Side-chain replacements in a nanobody against a Peribacillus DUF1659 protein

A leucine at the end of a helix marks the centre of this site on a DUF1659 domain-containing protein from Peribacillus. Beside it lie a loop bearing a glycine and a lysine, and strands that offer a tyrosine and another lysine. The binder is a nanobody, numbered sequentially along its chain rather than by an antibody scheme. All structures and outcomes here are computational predictions, with no experimental measurements behind them.

Target sequence: MANQTLITSSLQYSVQAGLNDKNEPIFKKKTLPNVKPAATPDQLQQTAQALAGLGKFPLADVTREDVQSINA

Starting nanobody: QVQLQESGGGLVEAGGSLRLSCLGSGLNDETGARGWFRQAPGKEREFVASIFWIFDDINYADSVKGRFTISRDNAKNTVYLQMSSLKPEDTAVYYCAGLDENLRAVWGQGTQVTVSS

Co-folded model of the target and the binder:
Amino acid sequence: MANQTLITSSLQYSVQAGLNDKNEPIFKKKTLPNVKPAATPDQLQQTAQALAGLGKFPLADVTREDVQSINA
Amino acid sequence: QVQLQESGGGLVEAGGSLRLSCLGSGLNDETGARGWFRQAPGKEREFVASIFWIFDDINYADSVKGRFTISRDNAKNTVYLQMSSLKPEDTAVYYCAGLDENLRAVWGQGTQVTVSS
Repeated sequence: MANQTLITSSLQYSVQAGLNDKNEPIFKKKTLPNVKPAATPDQLQQTAQALAGLGKFPLADVTREDVQSINA
Repeated sequence: QVQLQESGGGLVEAGGSLRLSCLGSGLNDETGARGWFRQAPGKEREFVASIFWIFDDINYADSVKGRFTISRDNAKNTVYLQMSSLKPEDTAVYYCAGLDENLRAVWGQGTQVTVSS
């Protein structure tokens, strides 16, 4: 009987740091490790908004990355 | 509970310097970031400077770059804004912002900076 166990969970977000010489958006990615497993999408969105809101550049994308172990 | 307290504001002549302090209370290093914002009468609050020590990232608004320096004293849980070459247009209420344990925004009450010509 196999199962899975969450090993890590992190919040990734990007901010738009202006435009390059070709007038294309420049994105800078940030990774906040050790996100609580029970965090909801609303909580994660609010966290990304709070983090970006303390900085110079506006929030662009928000994603969650989970790594899980598949056990026998 | 995280609380932020600004201090160091006051009246200064153009060309002068001030150092603002943002003291965190009831917390450790879990917030990972602080920012300084300012609001002049009748204007929207604007970004001044930020320090994200969780990302080793420091940024300044273009209008203050080269004149203001943000720094952190981890032992005192304090972030500073060293302001030099002050101009009358720097006159504003300066706010410190950070994150609580739940990574929600926390704002100080503000400190008045007035730069006379």

At the start, the central leucine, target L54, meets binder F37, F52 and L99. Binder F55 lies against the strands, while binder D57 and D62 form salt bridges with target K30 and K56, respectively. Each variant is compared with the baseline, meaning the best design so far.

1. G98→R, in CDR3, ranks far worse. The glycine only grazes target L54, and with arginine the nanobody has no reliable predicted placement. There may be too little room for a long, charged side chain beside that leucine. G98 stays.

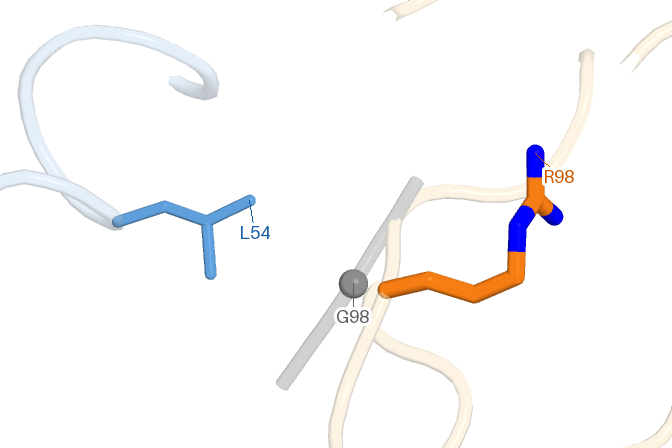
G98→R near target L54, with the old residue in gray, the new one in orange and the target in blue. These views use one predicted model apiece and draw its polar contacts as dashes; the text goes by what most predictions agree on, which may be fewer bonds.

2. D57→Y, in CDR2, also ranks far worse and is dropped. Tyrosine cannot reproduce the aspartate's salt bridge with target K30, and no dependable pose emerges. The lost charge is a plausible cause, though the added bulk could matter too.

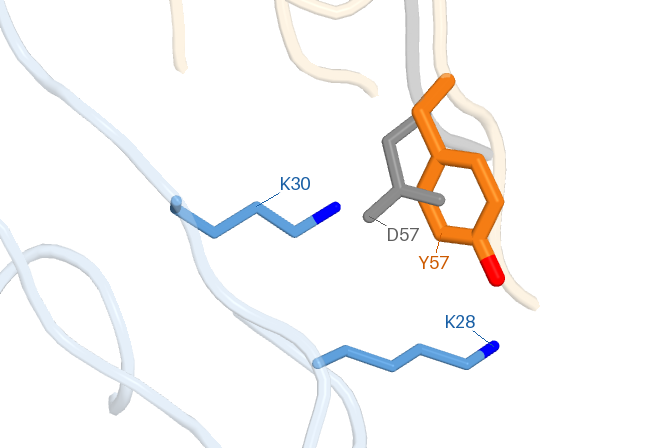
D57→Y overlaid on the baseline pose, with target K28 and K30.

3. N59→G, in CDR2, ranks about the same, so the baseline stands. The asparagine rests against target K56, whereas glycine makes no lasting contact. This particular contact appears dispensable.

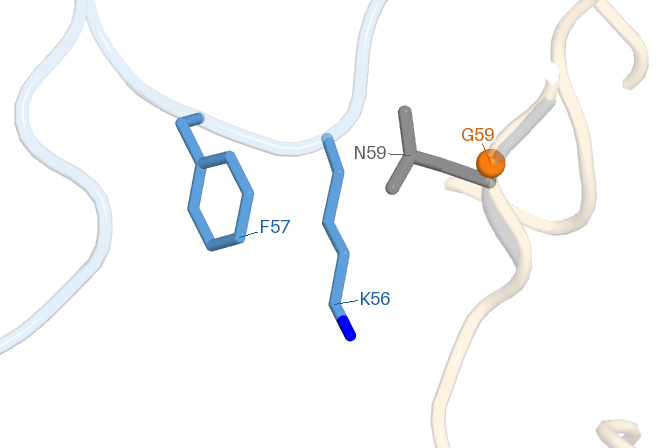
N59→G beside target K56 and F57.

4. With S50→G, in CDR2, the design ranks far worse. The serine only brushes target L54, G55 and K56, yet without it the pose becomes uncertain. Such light contacts do not explain the loss, although glycine may loosen the local backbone. S50 is retained.

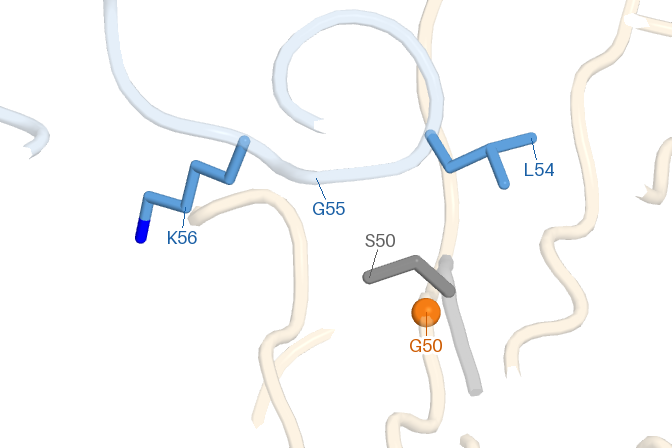
S50→G with target L54, G55 and K56.

5. The CDR2 replacements S50→A, F52→M and F55→Y together rank far worse and are discarded. In the baseline, F52 covers target L51, L54 and G55, and F55 lies against target Y13, K30 and T31. The variant cannot be placed with confidence. Either aromatic patch may be disturbed, but the effects of the three replacements cannot be separated.

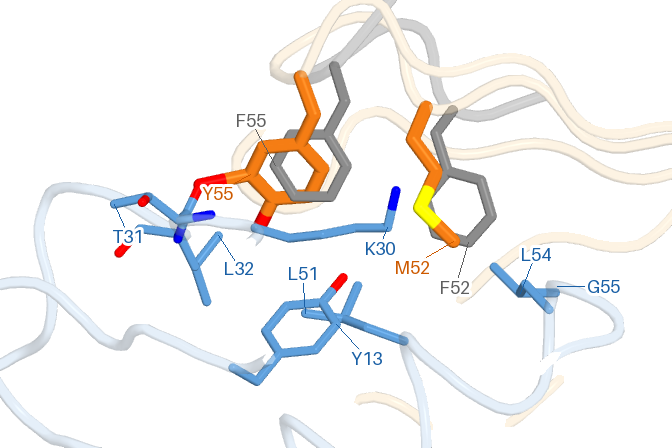
F52→M and F55→Y among target Y13, K30, T31, L51, L54 and G55.

6. L103→Y, in CDR3, ranks better and becomes the baseline. Leucine reaches only target T47, while tyrosine keeps that contact and adds target L32 and L51. The larger ring probably helps by spanning nonpolar surface between helix and strand.

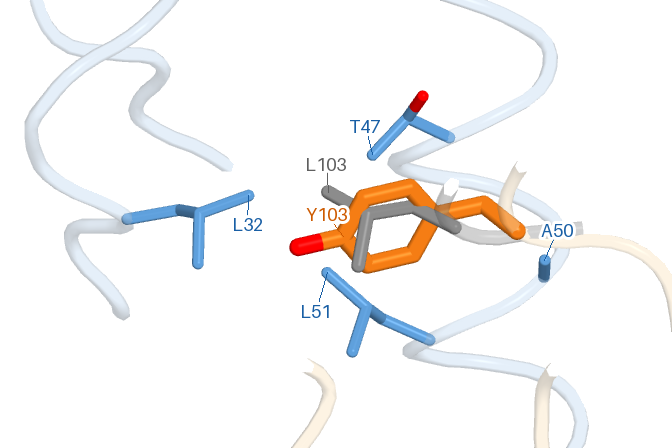
L103→Y with target L32, T47, A50 and L51.

7. Combining F52→Y and D57→Y in CDR2 with G98→I in CDR3 ranks far worse, and none is kept. The model finds no trustworthy pose. The variant removes the charge facing target K30 and adds bulk near target L54. D57→Y was already damaging alone, so this result says little about its companions.

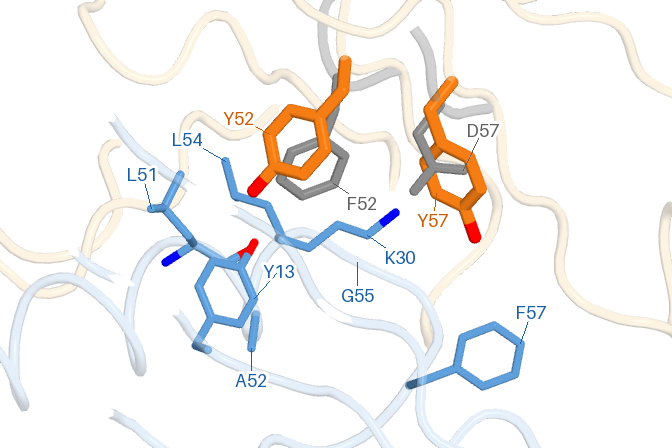
F52→Y and D57→Y overlaid on the baseline pose, with target Y13, K30, L51, L54 and G55.

8. F52→Y on its own ranks level with the baseline and is not adopted here. The ring still covers target L51, L54 and G55, and the tyrosine adds hydrogen bonds to the backbone of L51 and G55. Those bonds may only repay the cost of taking a hydroxyl out of water.

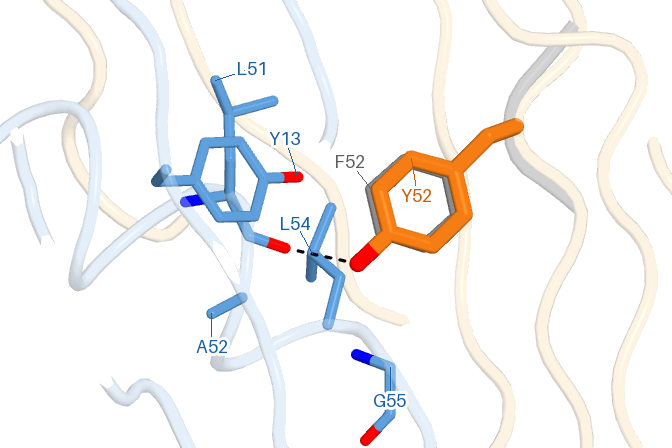
F52→Y with target Y13, L51, A52, L54 and G55.

9. F52→T ranks far worse, leaving the baseline as it is. The ring that lay over target L51, L54 and G55 is gone, and the complex has no convincing predicted arrangement. A short, branched side chain probably cannot fill the same space.

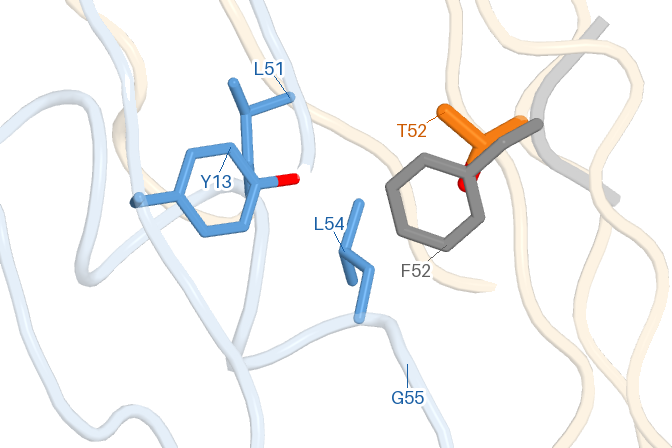
F52→T with target Y13, L51, L54 and G55.

10. Together, F52→Y and W53→E in CDR2 and A105→I in CDR3 rank better, and all three enter the baseline. Y52 again hydrogen-bonds to the target backbone, and position 53 has no stable contact before or after. Unlike the alanine, I105 reaches target A50, G53 and L54. Elsewhere, binder T31 now meets target L51, and binder I54 meets target P33. Since F52→Y alone was neutral, the wider nonpolar coverage is an attractive explanation, but no variant isolates A105→I or W53→E.

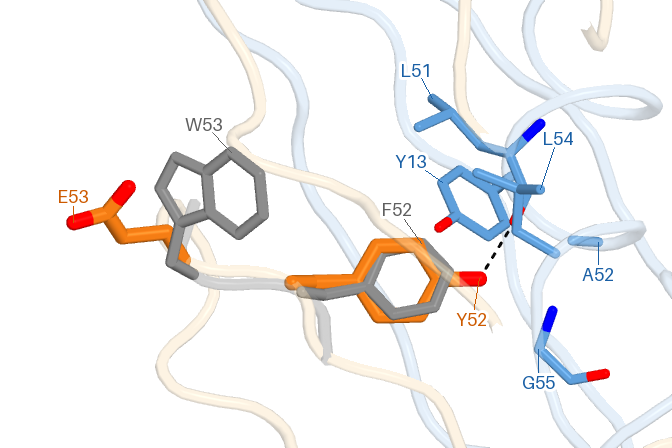
F52→Y and W53→E with target Y13, L51, A52, L54 and G55.

11. E30→R, in CDR1, leaves the ranking essentially unchanged. The glutamate has no persistent partner on the target, while arginine hydrogen-bonds to the backbone of target P33. However, binder I54 loses its contact with P33, and binder Y103 loses target L51. Gain and losses may cancel, and E30 stays.

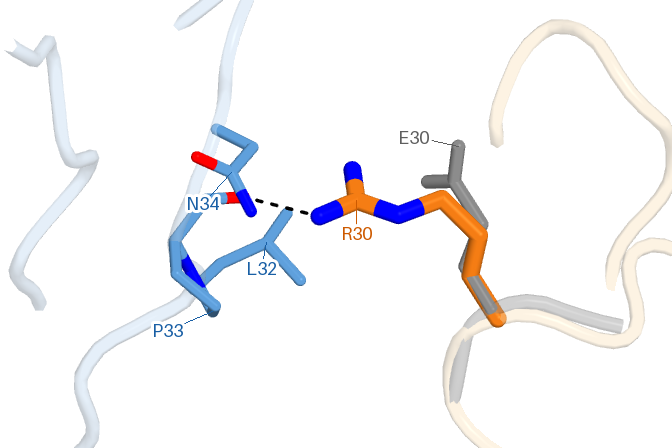
E30→R near target L32, P33 and N34.

12. D29→S, also in CDR1, ranks about the same and is not carried forward. Neither residue holds a contact with the target, which fits a position outside the interface.

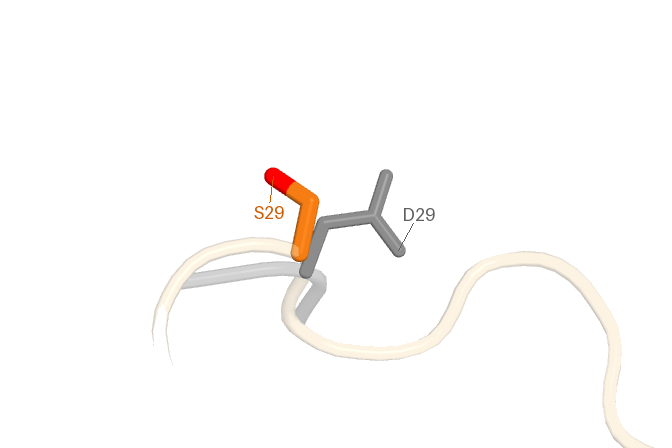
D29→S, with no target residue near enough to draw.

13. With Y52→S, the design ranks worse. Serine keeps neither the packing against target L51, L54 and G55 nor the backbone hydrogen bonds. A hydroxyl seems of little use here without a ring to carry it to the surface, and Y52 remains.

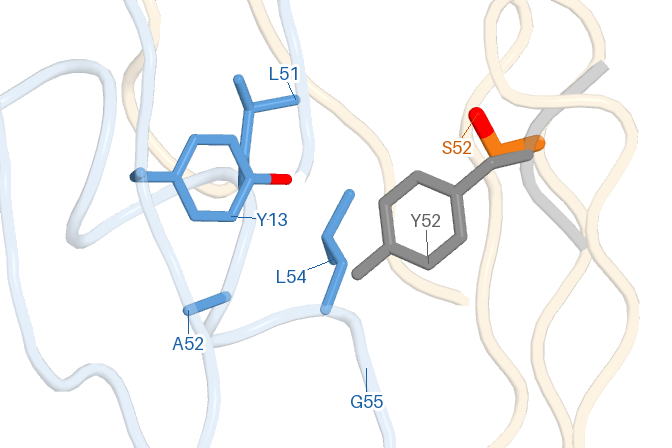
Y52→S with target Y13, L51, A52, L54 and G55.

14. N102→S, in CDR3, ranks on a par with the baseline, which is kept. Both small polar residues merely skim target Q46, suggesting that little depends on the choice between them.

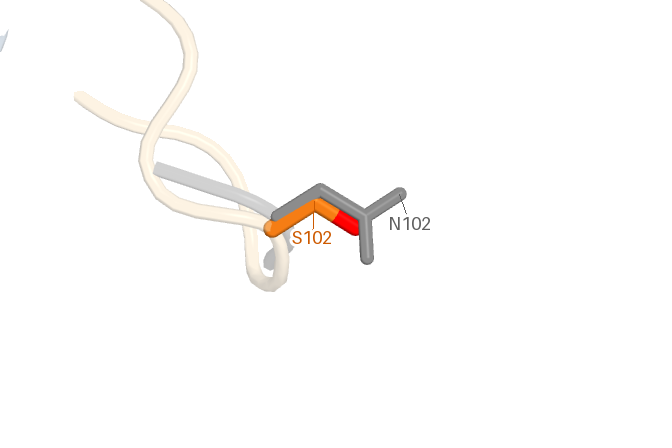
N102→S, with no target residue within drawing range.

15. The combination of Y52→N, N102→W and Y103→A ranks far worse and is set aside. N52 retains only a faint contact with target L51. A103 touches target T47 but gives up L32, L51 and the backbone hydrogen bond that Y103 makes to Q46 in this baseline. Binder I54 also leaves target P33. W102 gains its own backbone hydrogen bond to Q46, apparently too little to offset two lost rings, though each replacement's share is unknown.

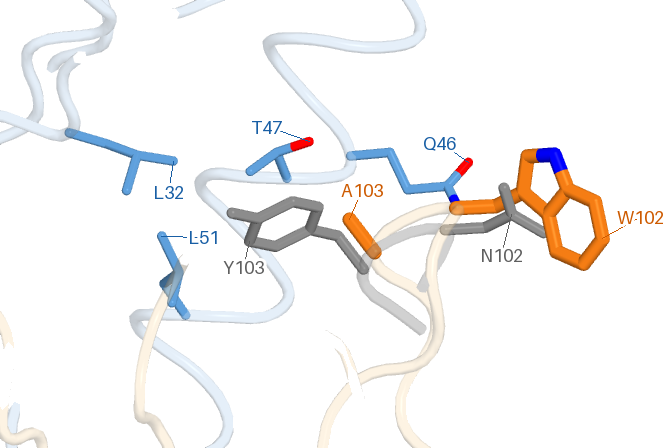
Y103→A and N102→W with target L32, Q46, T47 and L51.

16. A variant carrying S50→K, D57→N and N102→R ranks far worse, and the baseline holds. With no reliable pose, only the old contacts offer clues. The replacements remove the charge paired with target K30, put a long, positive side chain near target K56, and add another by target Q46. Crowding, repulsion or the lost salt bridge could each contribute.

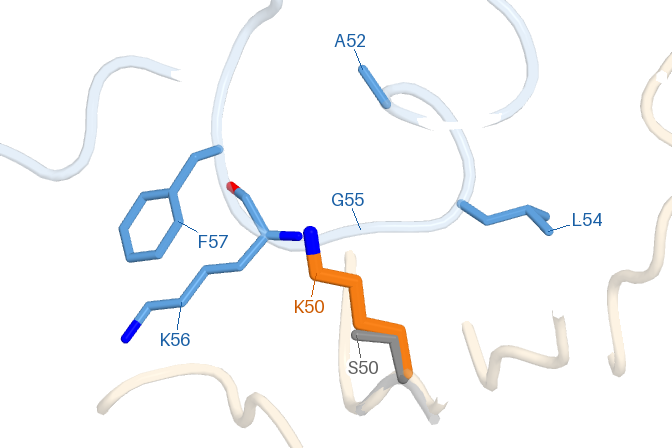
S50→K overlaid on the baseline pose, with target A52, L54, G55, K56 and F57.

The best design overall is variant 10, which carries F52→Y, W53→E, L103→Y and A105→I. It ranks far better than the starting nanobody, and its interface is predicted with confidence.

Final nanobody: QVQLQESGGGLVEAGGSLRLSCLGSGLNDETGARGWFRQAPGKEREFVASIYEIFDDINYADSVKGRFTISRDNAKNTVYLQMSSLKPEDTAVYYCAGLDENYRIVWGQGTQVTVSS

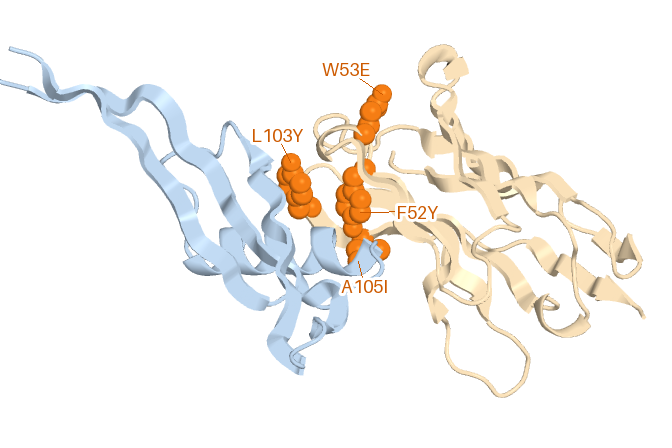
The final complex, with the target in pale blue, the binder in pale orange and the side chains that differ from the start as orange spheres.

The predictions favor broad nonpolar coverage of the target helix around A50, L51 and L54, supplied by binder T31, F37, Y52, L99, Y103 and I105. Binder position 52 does best with an aromatic ring, phenylalanine and tyrosine ranking alike. At 103, tyrosine is preferred to leucine and reaches across to target L32. Binder I54 and F55 extend the coverage onto the strands, and F47 onto the loop.

Around this core, the favored design pairs binder D57 with target K30 and binder D62 with target K56. That second lysine also takes a backbone hydrogen bond from binder Y60 and lies close to the like charge of binder K65, although no variant tests these framework positions. The predictions argue against small side chains at binder position 52, arginine at 98, glycine at 50 and, less cleanly, giving up the acid at 57. The single replacements tried at 29, 30, 59 and 102 are tolerated but bring no predicted gain in binding.